# A minibinder against glycerophosphoryl diester phosphodiesterase

The target is glycerophosphoryl diester phosphodiesterase from Pseudomonadota.

Target sequence: MTTYWPYPKIIAHRGGGKLAPENTLAAIDIGAEYGHKMIEFDAKLSADGQIFLLHDDNLERTTNGWGVAGDLPWEKLVSLDAGGWFGRAFRDEPLPLLSQVADRCREFGLAANIEIKPTTGVERETGRVVCTSGENAMGNASGSAFALLFFG

Starting binder: DNVEEKRVTVNGESFRFIWDSKKKVLIIFHGLLTIRVDFTETSIYVLELGNFTITLVKRGDELEVEVRN

Here is the predicted structure of the unmutated complex.
Amino acid sequence: MTTYWPYPKIIAHRGGGKLAPENTLAAIDIGAEYGHKMIEFDAKLSADGQIFLLHDDNLERTTNGWGVAGDLPWEKLVSLDAGGWFGRAFRDEPLPLLSQVADRCREFGLAANIEIKPTTGVERETGRVVCTSGENAMGNASGSAFALLFFG
Amino acid sequence: DNVEEKRVTVNGESFRFIWDSKKKVLIIFHGLLTIRVDFTETSIYVLELGNFTITLVKRGDELEVEVRN
Repeated sequence: MTTYWPYPKIIAHRGGGKLAPENTLAAIDIGAEYGHKMIEFDAKLSADGQIFLLHDDNLERTTNGWGVAGDLPWEKLVSLDAGGWFGRAFRDEPLPLLSQVADRCREFGLAANIEIKPTTGVERETGRVVCTSGENAMGNASGSAFALLFFG
Repeated sequence: DNVEEKRVTVNGESFRFIWDSKKKVLIIFHGLLTIRVDFTETSIYVLELGNFTITLVKRGDELEVEVRN
């Protein structure tokens, strides 16, 4: 019986394994080079609601930062080293935003399974929820398509 | 049933959403991406995926999804 959540039989957990630091763009690049078909990532919210990759609530295991990641604004998180813990070759590898990960996976034709789990007890919004109807910059009206879906 | 599926095409690209109101989880399928969004602690998400912005707002057991290009 096929499920609604199909997963490839072989997945690169957190994108890295033994080849690259987990939950980074470097893991995507190296996974693509080694022929991985599917990569699994974990995402968190910053204090100001940016969605970025990290497995733990805390920064210490996989970055040079300290404390609960969800308590820091993205401005503080973006400067952290998320690769040096894994190896010198990956020093200064940043924590990636979800948008960067999605773009990179699309570029390589990689399947990605991303789980977004916020830090405990915090509601976040990452910017303006409502934009003016219709127009992106310079009257590109063909790009104004949108959909509203209601569940429940 | 607690599980509801909807599909849309926006600017030529397909999106499939599966909402489980009991688990408070939304699954998003777009191209090669599968994104699982947990609403147990957060009711609002704004996802930027390529040229699309997906806005997710949970109100009680209801979920509003906007896909914008």

Every structure and binding effect described here is computed rather than measured.

## Paired strands and adjoining loops

The first variant swaps the binder's Leu33 to Ser, Val67 to Ala and Arg68 to Met. Predicted binding is greatly reduced. In the starting design, Leu33 in strand 4 lies against target Ala102 and Ala112. In strand 7, Val67 pairs its backbone with target Ala147, and Arg68 rests on target Phe146. The variant cannot be placed reliably on the target. Lost nonpolar bulk is a plausible cause, but no swap can be singled out.

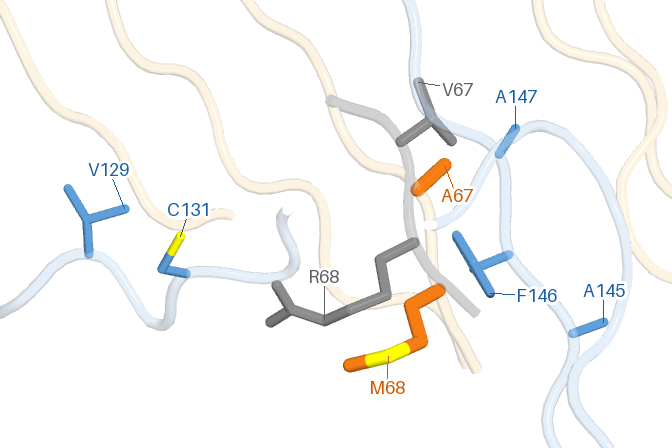
Arg68 to Met and Val67 to Ala, with old side chains in gray, new ones in orange, and target residues including Ala145, Phe146 and Ala147 in blue. Throughout, dashed lines are the polar contacts of just the one model drawn; some don't hold up in repeat predictions, and the text doesn't count them.

Swapping Phe17 to Asp, Phe29 to Tyr and Asp38 to Glu in the starting design ranks far worse. Phe17 originally meets target Leu149 and Phe151, Phe29 meets target Tyr4 and Pro6, and Asp38 pairs with target Ile116 beside Lys117 and Pro118. No dependable complex emerges. Placing a carboxylate against leucine and phenylalanine looks the most costly change, although the others may contribute.

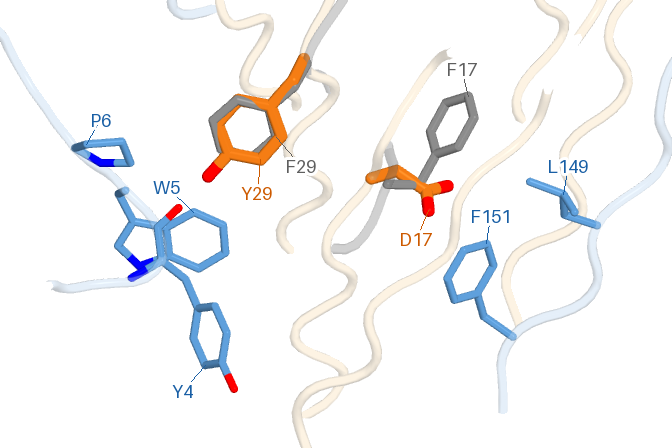
Phe29 to Tyr and Phe17 to Asp, overlaid on the earlier pose, with target Tyr4, Trp5, Pro6, Leu149 and Phe151.

With the loop swap Thr42 to Asn, predicted binding is improved, and this variant becomes the running best. Threonine sits against target Pro118, whereas asparagine only grazes target Arg124 and Glu125. Nearby, binder Arg36 and Val37 gain contact with target Glu115 and Ile116, while binder Leu33 and Ile35 lose some packing. Asparagine may suit the loop's shape better than branched threonine, since its own contacts do not explain the gain.

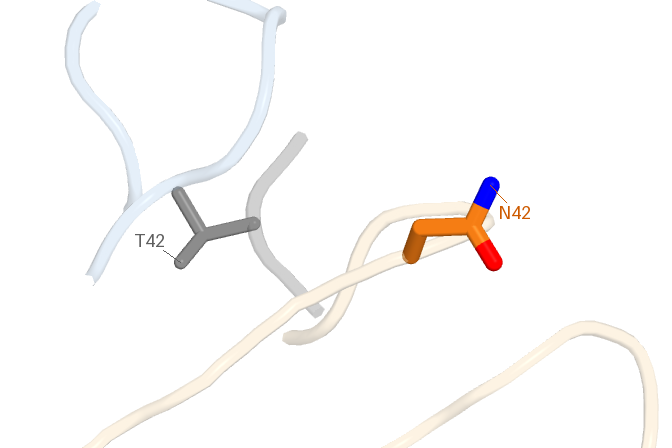
Thr42 to Asn, with the old binder overlaid on the new pose.

The next variant combines Ile44 to Arg, Gly50 to Phe and Glu64 to Tyr. Predicted affinity is higher, and all three swaps are carried forward. Gly50 hardly reaches target Asp103, but Phe50 lies against Ala102 and Arg106 on that target helix. Position 44 trades packing on target Gly127 for glancing contact with target Leu45 and Thr126. Position 64 keeps target Phe150 and loses Leu148. Added aromatic surface could account for the gain, but the swaps are not tested separately.

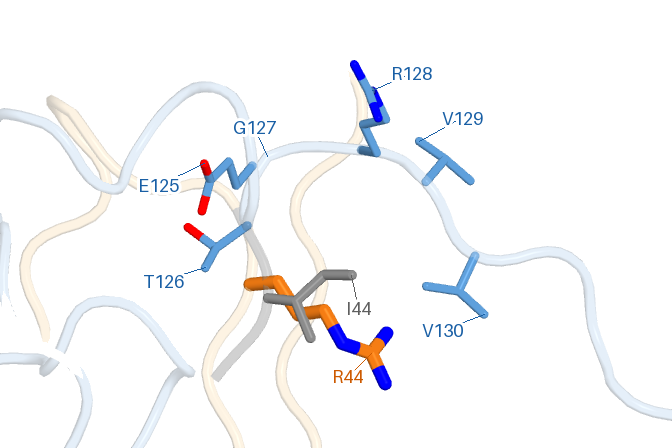
Ile44 to Arg beside the target stretch from Glu125 to Val130.

## Across the binder's sheet

Val67 to Ile leaves predicted binding essentially unchanged, so valine stays. Both residues make a backbone hydrogen bond with target Ala147. That bond does not involve the side chain, which may be why an extra carbon adds nothing.

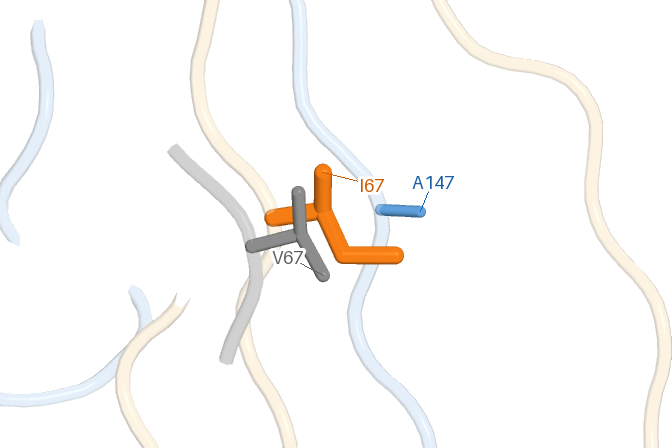
Val67 to Ile beside target Ala147.

Together, Arg16 to Glu, Val37 to Ile and Glu48 to Asp are computed to be unfavorable. Ile37 settles against target Ile116, which valine only brushes. Position 16 has no stable target contact in either form, and position 48 stays at the fringe of target Ser99. These contacts do not explain the loss. The charge reversal at position 16 could affect overall electrostatics or the binder's own fold.

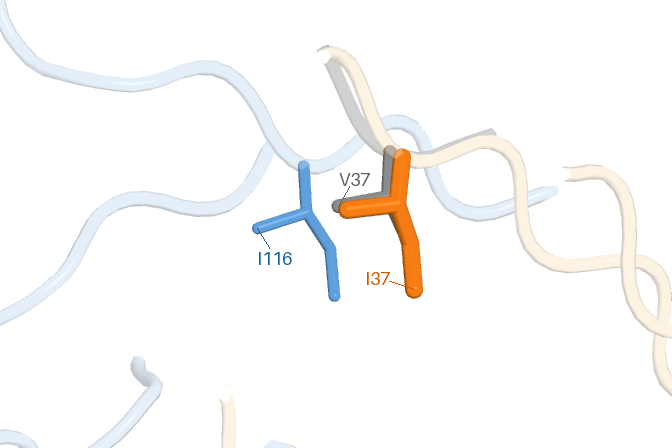
Val37 to Ile beside target Ile116.

Swapping Asp20 to Met in strand 2 ranks about level with the running best and is not kept. Aspartate hydrogen-bonds to target Tyr4, while methionine finds no lasting partner. That bond appears dispensable, as polar contacts often are when water can replace them.

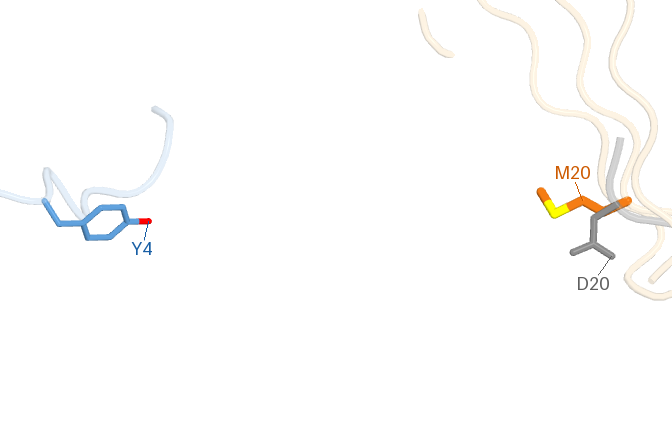
Asp20 to Met near target Tyr4.

At the binder's C-terminus, Asn69 to Gln is computed to be neutral, and asparagine remains. The backbone hydrogen bond to target Ala145 survives the longer side chain. As at position 67, the main chain seems to do the work.

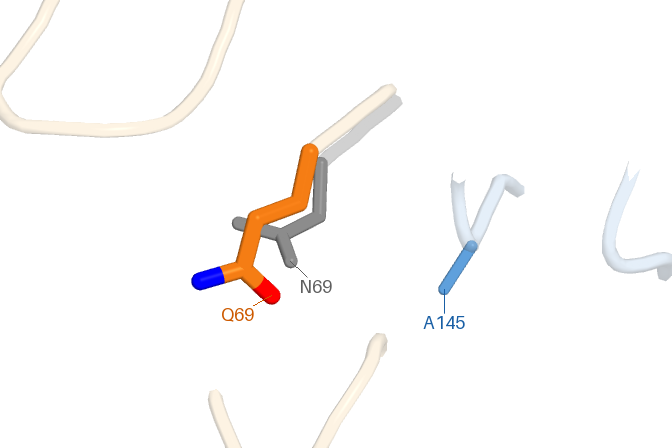
Asn69 to Gln beside target Ala145.

## The target's C-terminal strand and Pro118 loop

A variant with Phe17 to Tyr, Asn42 to Tyr and Glu66 to Tyr has much lower predicted affinity. In the running best, Phe17 touches target Leu149 and Phe151, Asn42 now touches target Pro118, and Glu66 touches target Phe146 and Leu148. The variant's placement is too uncertain to yield new contacts. A hydroxyl in the nonpolar patch at position 17 or crowding at position 42 could be responsible. Both variants that alter Phe17 fare badly, but each carries other swaps.

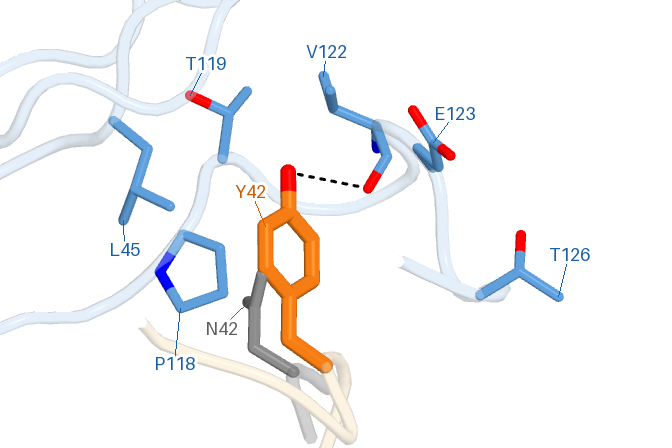
Asn42 to Tyr among target residues including Leu45, Pro118 and Thr119.

Val65 to Trp, in strand 7, is computed to be strongly unfavorable. Valine pairs its backbone with target Leu149 and nestles against Leu149 and Phe151. Tryptophan pairs with target Ala147 instead, touching Ala147 and Leu149. Binder Glu4 and Lys6 also lose their hydrogen bonds to the target backbone at Gly152 and Phe150. The indole is probably too large for the space, pushing the strands out of their original register.

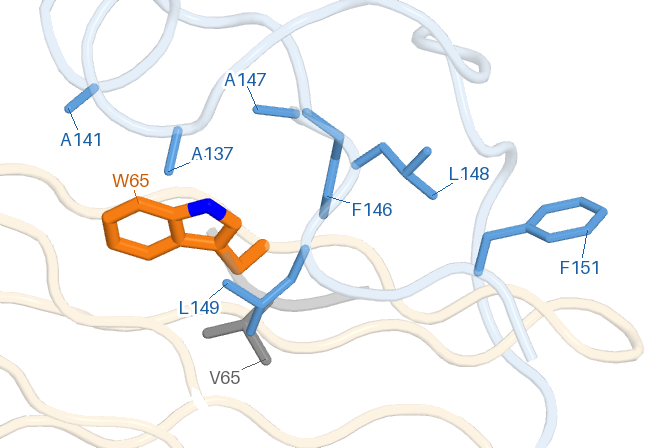
Val65 to Trp with target residues including Ala147, Leu149 and Phe151.

On the same binder strand, Leu63 to Asp sharply reduces predicted binding. Leucine both pairs with the backbone of target Phe151 and packs against that residue. With aspartate, no trustworthy bound arrangement is found. The likely cause is the cost of stripping water from a charge beside a nonpolar ring, compounded by aspartate's poor strand propensity.

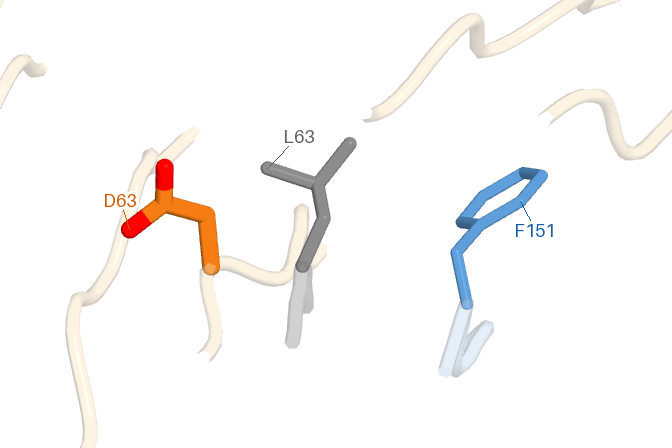
Leu63 to Asp, overlaid on the earlier pose, beside target Phe151.

In the binder's loop, Glu41 to Gly ranks better and joins the running best. Glutamate leans on target Pro118, which glycine scarcely reaches. However, neighboring Asn42 gains contact with target Leu45. Farther off, target Phe146 gains binder Val10 and loses binder Glu66. Glycine's backbone freedom may let the loop seat Asn42 better, and removing a negative charge may also help.

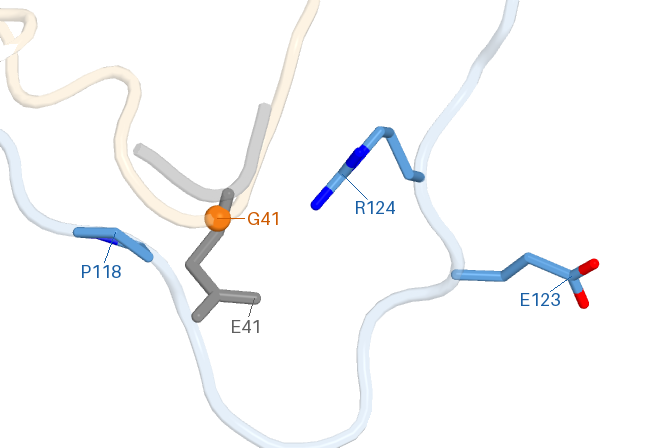
Glu41 to Gly with target Pro118, Glu123 and Arg124.

Predicted affinity is about the same after Arg44 to Tyr, so arginine is retained. Arginine only skims target Leu45 and Glu125, whereas tyrosine lies against target Thr126 and Gly127. Closer contact brings no evident benefit, suggesting that this position contributes little.

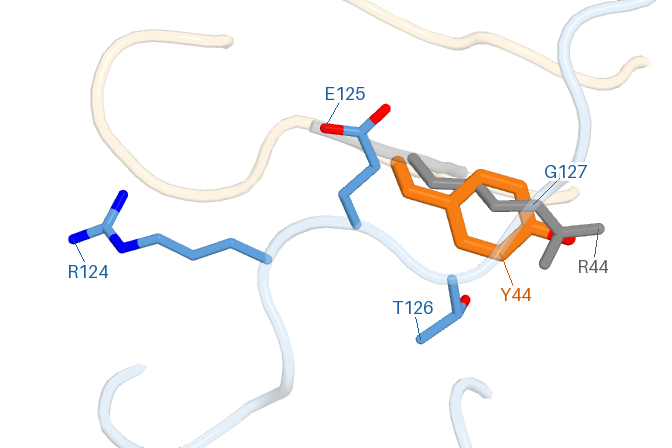
Arg44 to Tyr beside target Arg124, Glu125, Thr126 and Gly127.

Glu66 to Leu makes no clear difference to predicted binding and is not adopted. Glutamate touches target Leu148, and leucine reaches Phe146 as well. Side chains alternate along a strand, so position 66 points away from Leu63 and Val65, onto a face that seems less demanding.

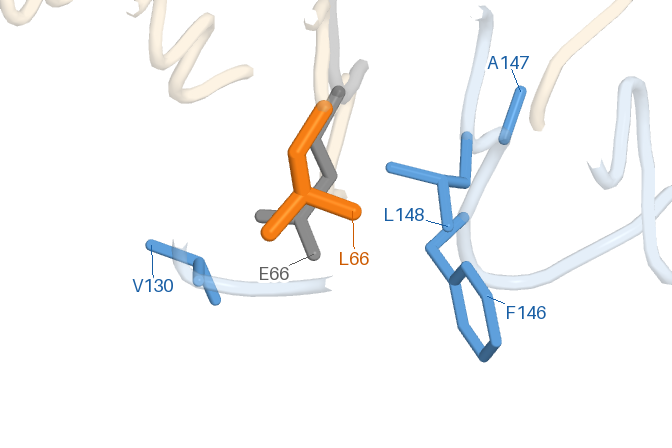
Glu66 to Leu with target Val130, Phe146, Ala147 and Leu148.

Leu63 to Asp is tried again, now with Gly41 present, and ranks far worse. This time a complex can be modelled. Asp63 makes only faint contact with target Phe150 and Phe151, without leucine's backbone pairing. Binder Val65 also loses its packing on target Leu149, as does Asn42 on target Leu45. The repeated result supports a role for Leu63 as a nonpolar anchor.

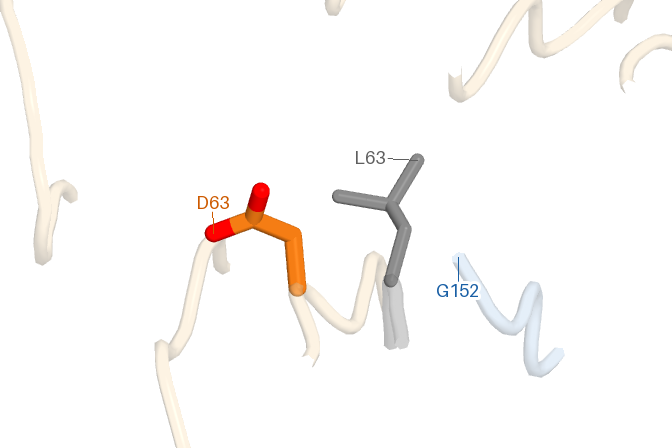
Leu63 to Asp near target Gly152, with the old binder overlaid on the new pose.

With Tyr64 to Ile, the ranking holds roughly steady, and tyrosine stays. Tyrosine contacts target Cys131 and Phe150, while isoleucine keeps only Phe150. An aromatic ring therefore seems unnecessary at this position, which shares a face with position 66.

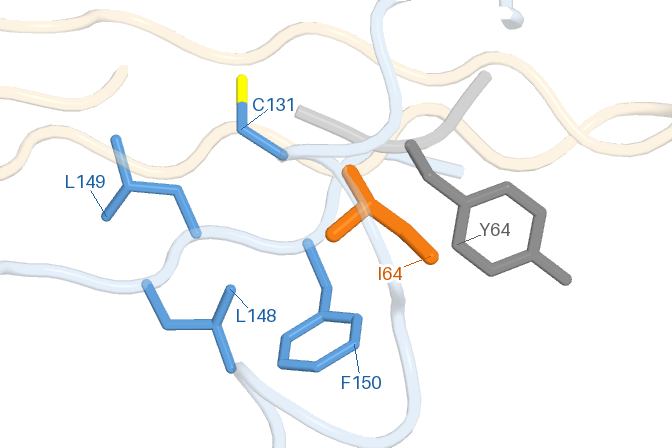
Tyr64 to Ile with target Cys131, Leu148, Leu149 and Phe150.

## Around target Ala145 and Ala102

The loop swap Asn11 to Gly leaves predicted affinity much as it was and is not carried forward. Either residue makes only marginal contact with target Ala145. Unlike Gly41, this glycine brings no new contacts elsewhere, so any benefit of flexibility appears to depend on the site.

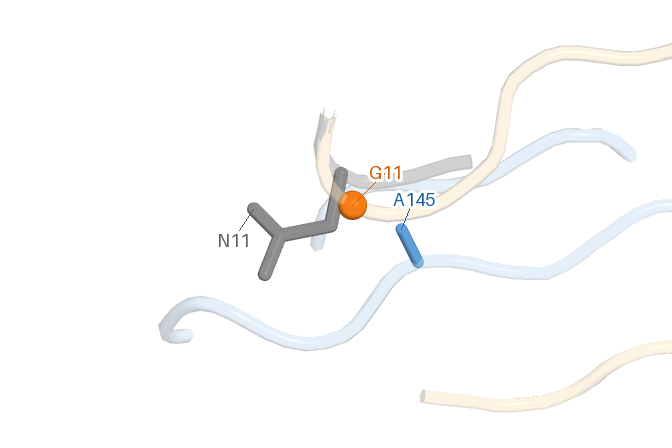
Asn11 to Gly near target Ala145.

In strand 4, Leu33 to Lys lowers predicted affinity steeply. Leucine is only lightly in contact with target Ala102 and Ala112 in the running best, yet the lysine variant has no reliable placement. Leucine may support the binder's fold or occupy a space too nonpolar for a charge. Either reading fits the earlier variant containing Ser33.

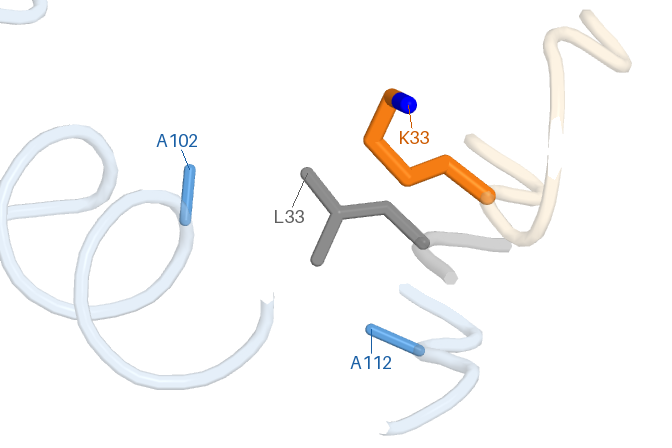
Leu33 to Lys with target Ala102 and Ala112.

## The whole interface

The overall best design carries Glu41 to Gly, Thr42 to Asn, Ile44 to Arg, Gly50 to Phe and Glu64 to Tyr. It ranks far better than the start, and its interface is predicted with confidence.

Final binder: DNVEEKRVTVNGESFRFIWDSKKKVLIIFHGLLTIRVDFTGNSRYVLELFNFTITLVKRGDELYVEVRN

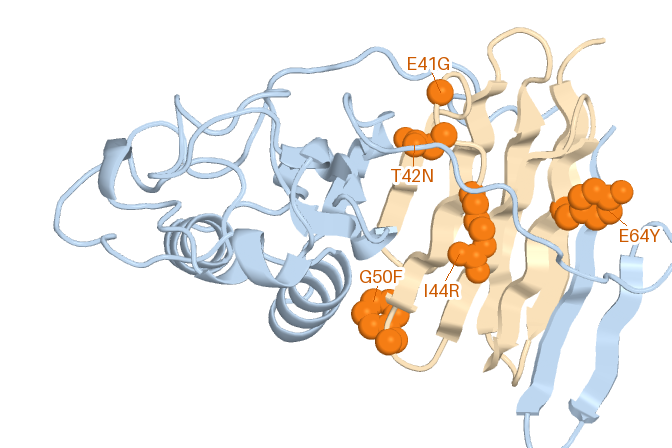
The final complex, with the target in pale blue, the binder in pale orange and side chains that differ from the start as orange spheres.

The predictions favor a binder that pairs backbones with two target strands. Binder Leu32, Thr34, Arg36 and Asp38 run along target Ala112 to Ile116, with Arg36 adding a salt bridge to target Glu115. Binder Leu63, Val65, Val67 and Asn69 run along target Phe151 back to Ala145. Around target Leu149 and Phe151, the preference is for closely fitting nonpolar side chains: leucine at 63, compact valine at 65 and probably phenylalanine at 17. Leucine is also favored at 33.

In the binder's loops, the predictions favor Gly41 and Asn42 near target Pro118. Phe50 against the target helix is part of a favorable combination, though its own share is unknown. Binder positions 11, 20, 44, 64, 66, 67 and 69 tolerate the single swaps tried, without predicted gain. The changes to avoid are a charge at 33 or 63, a bulky ring at 65 and, less certainly, a polar group at 17.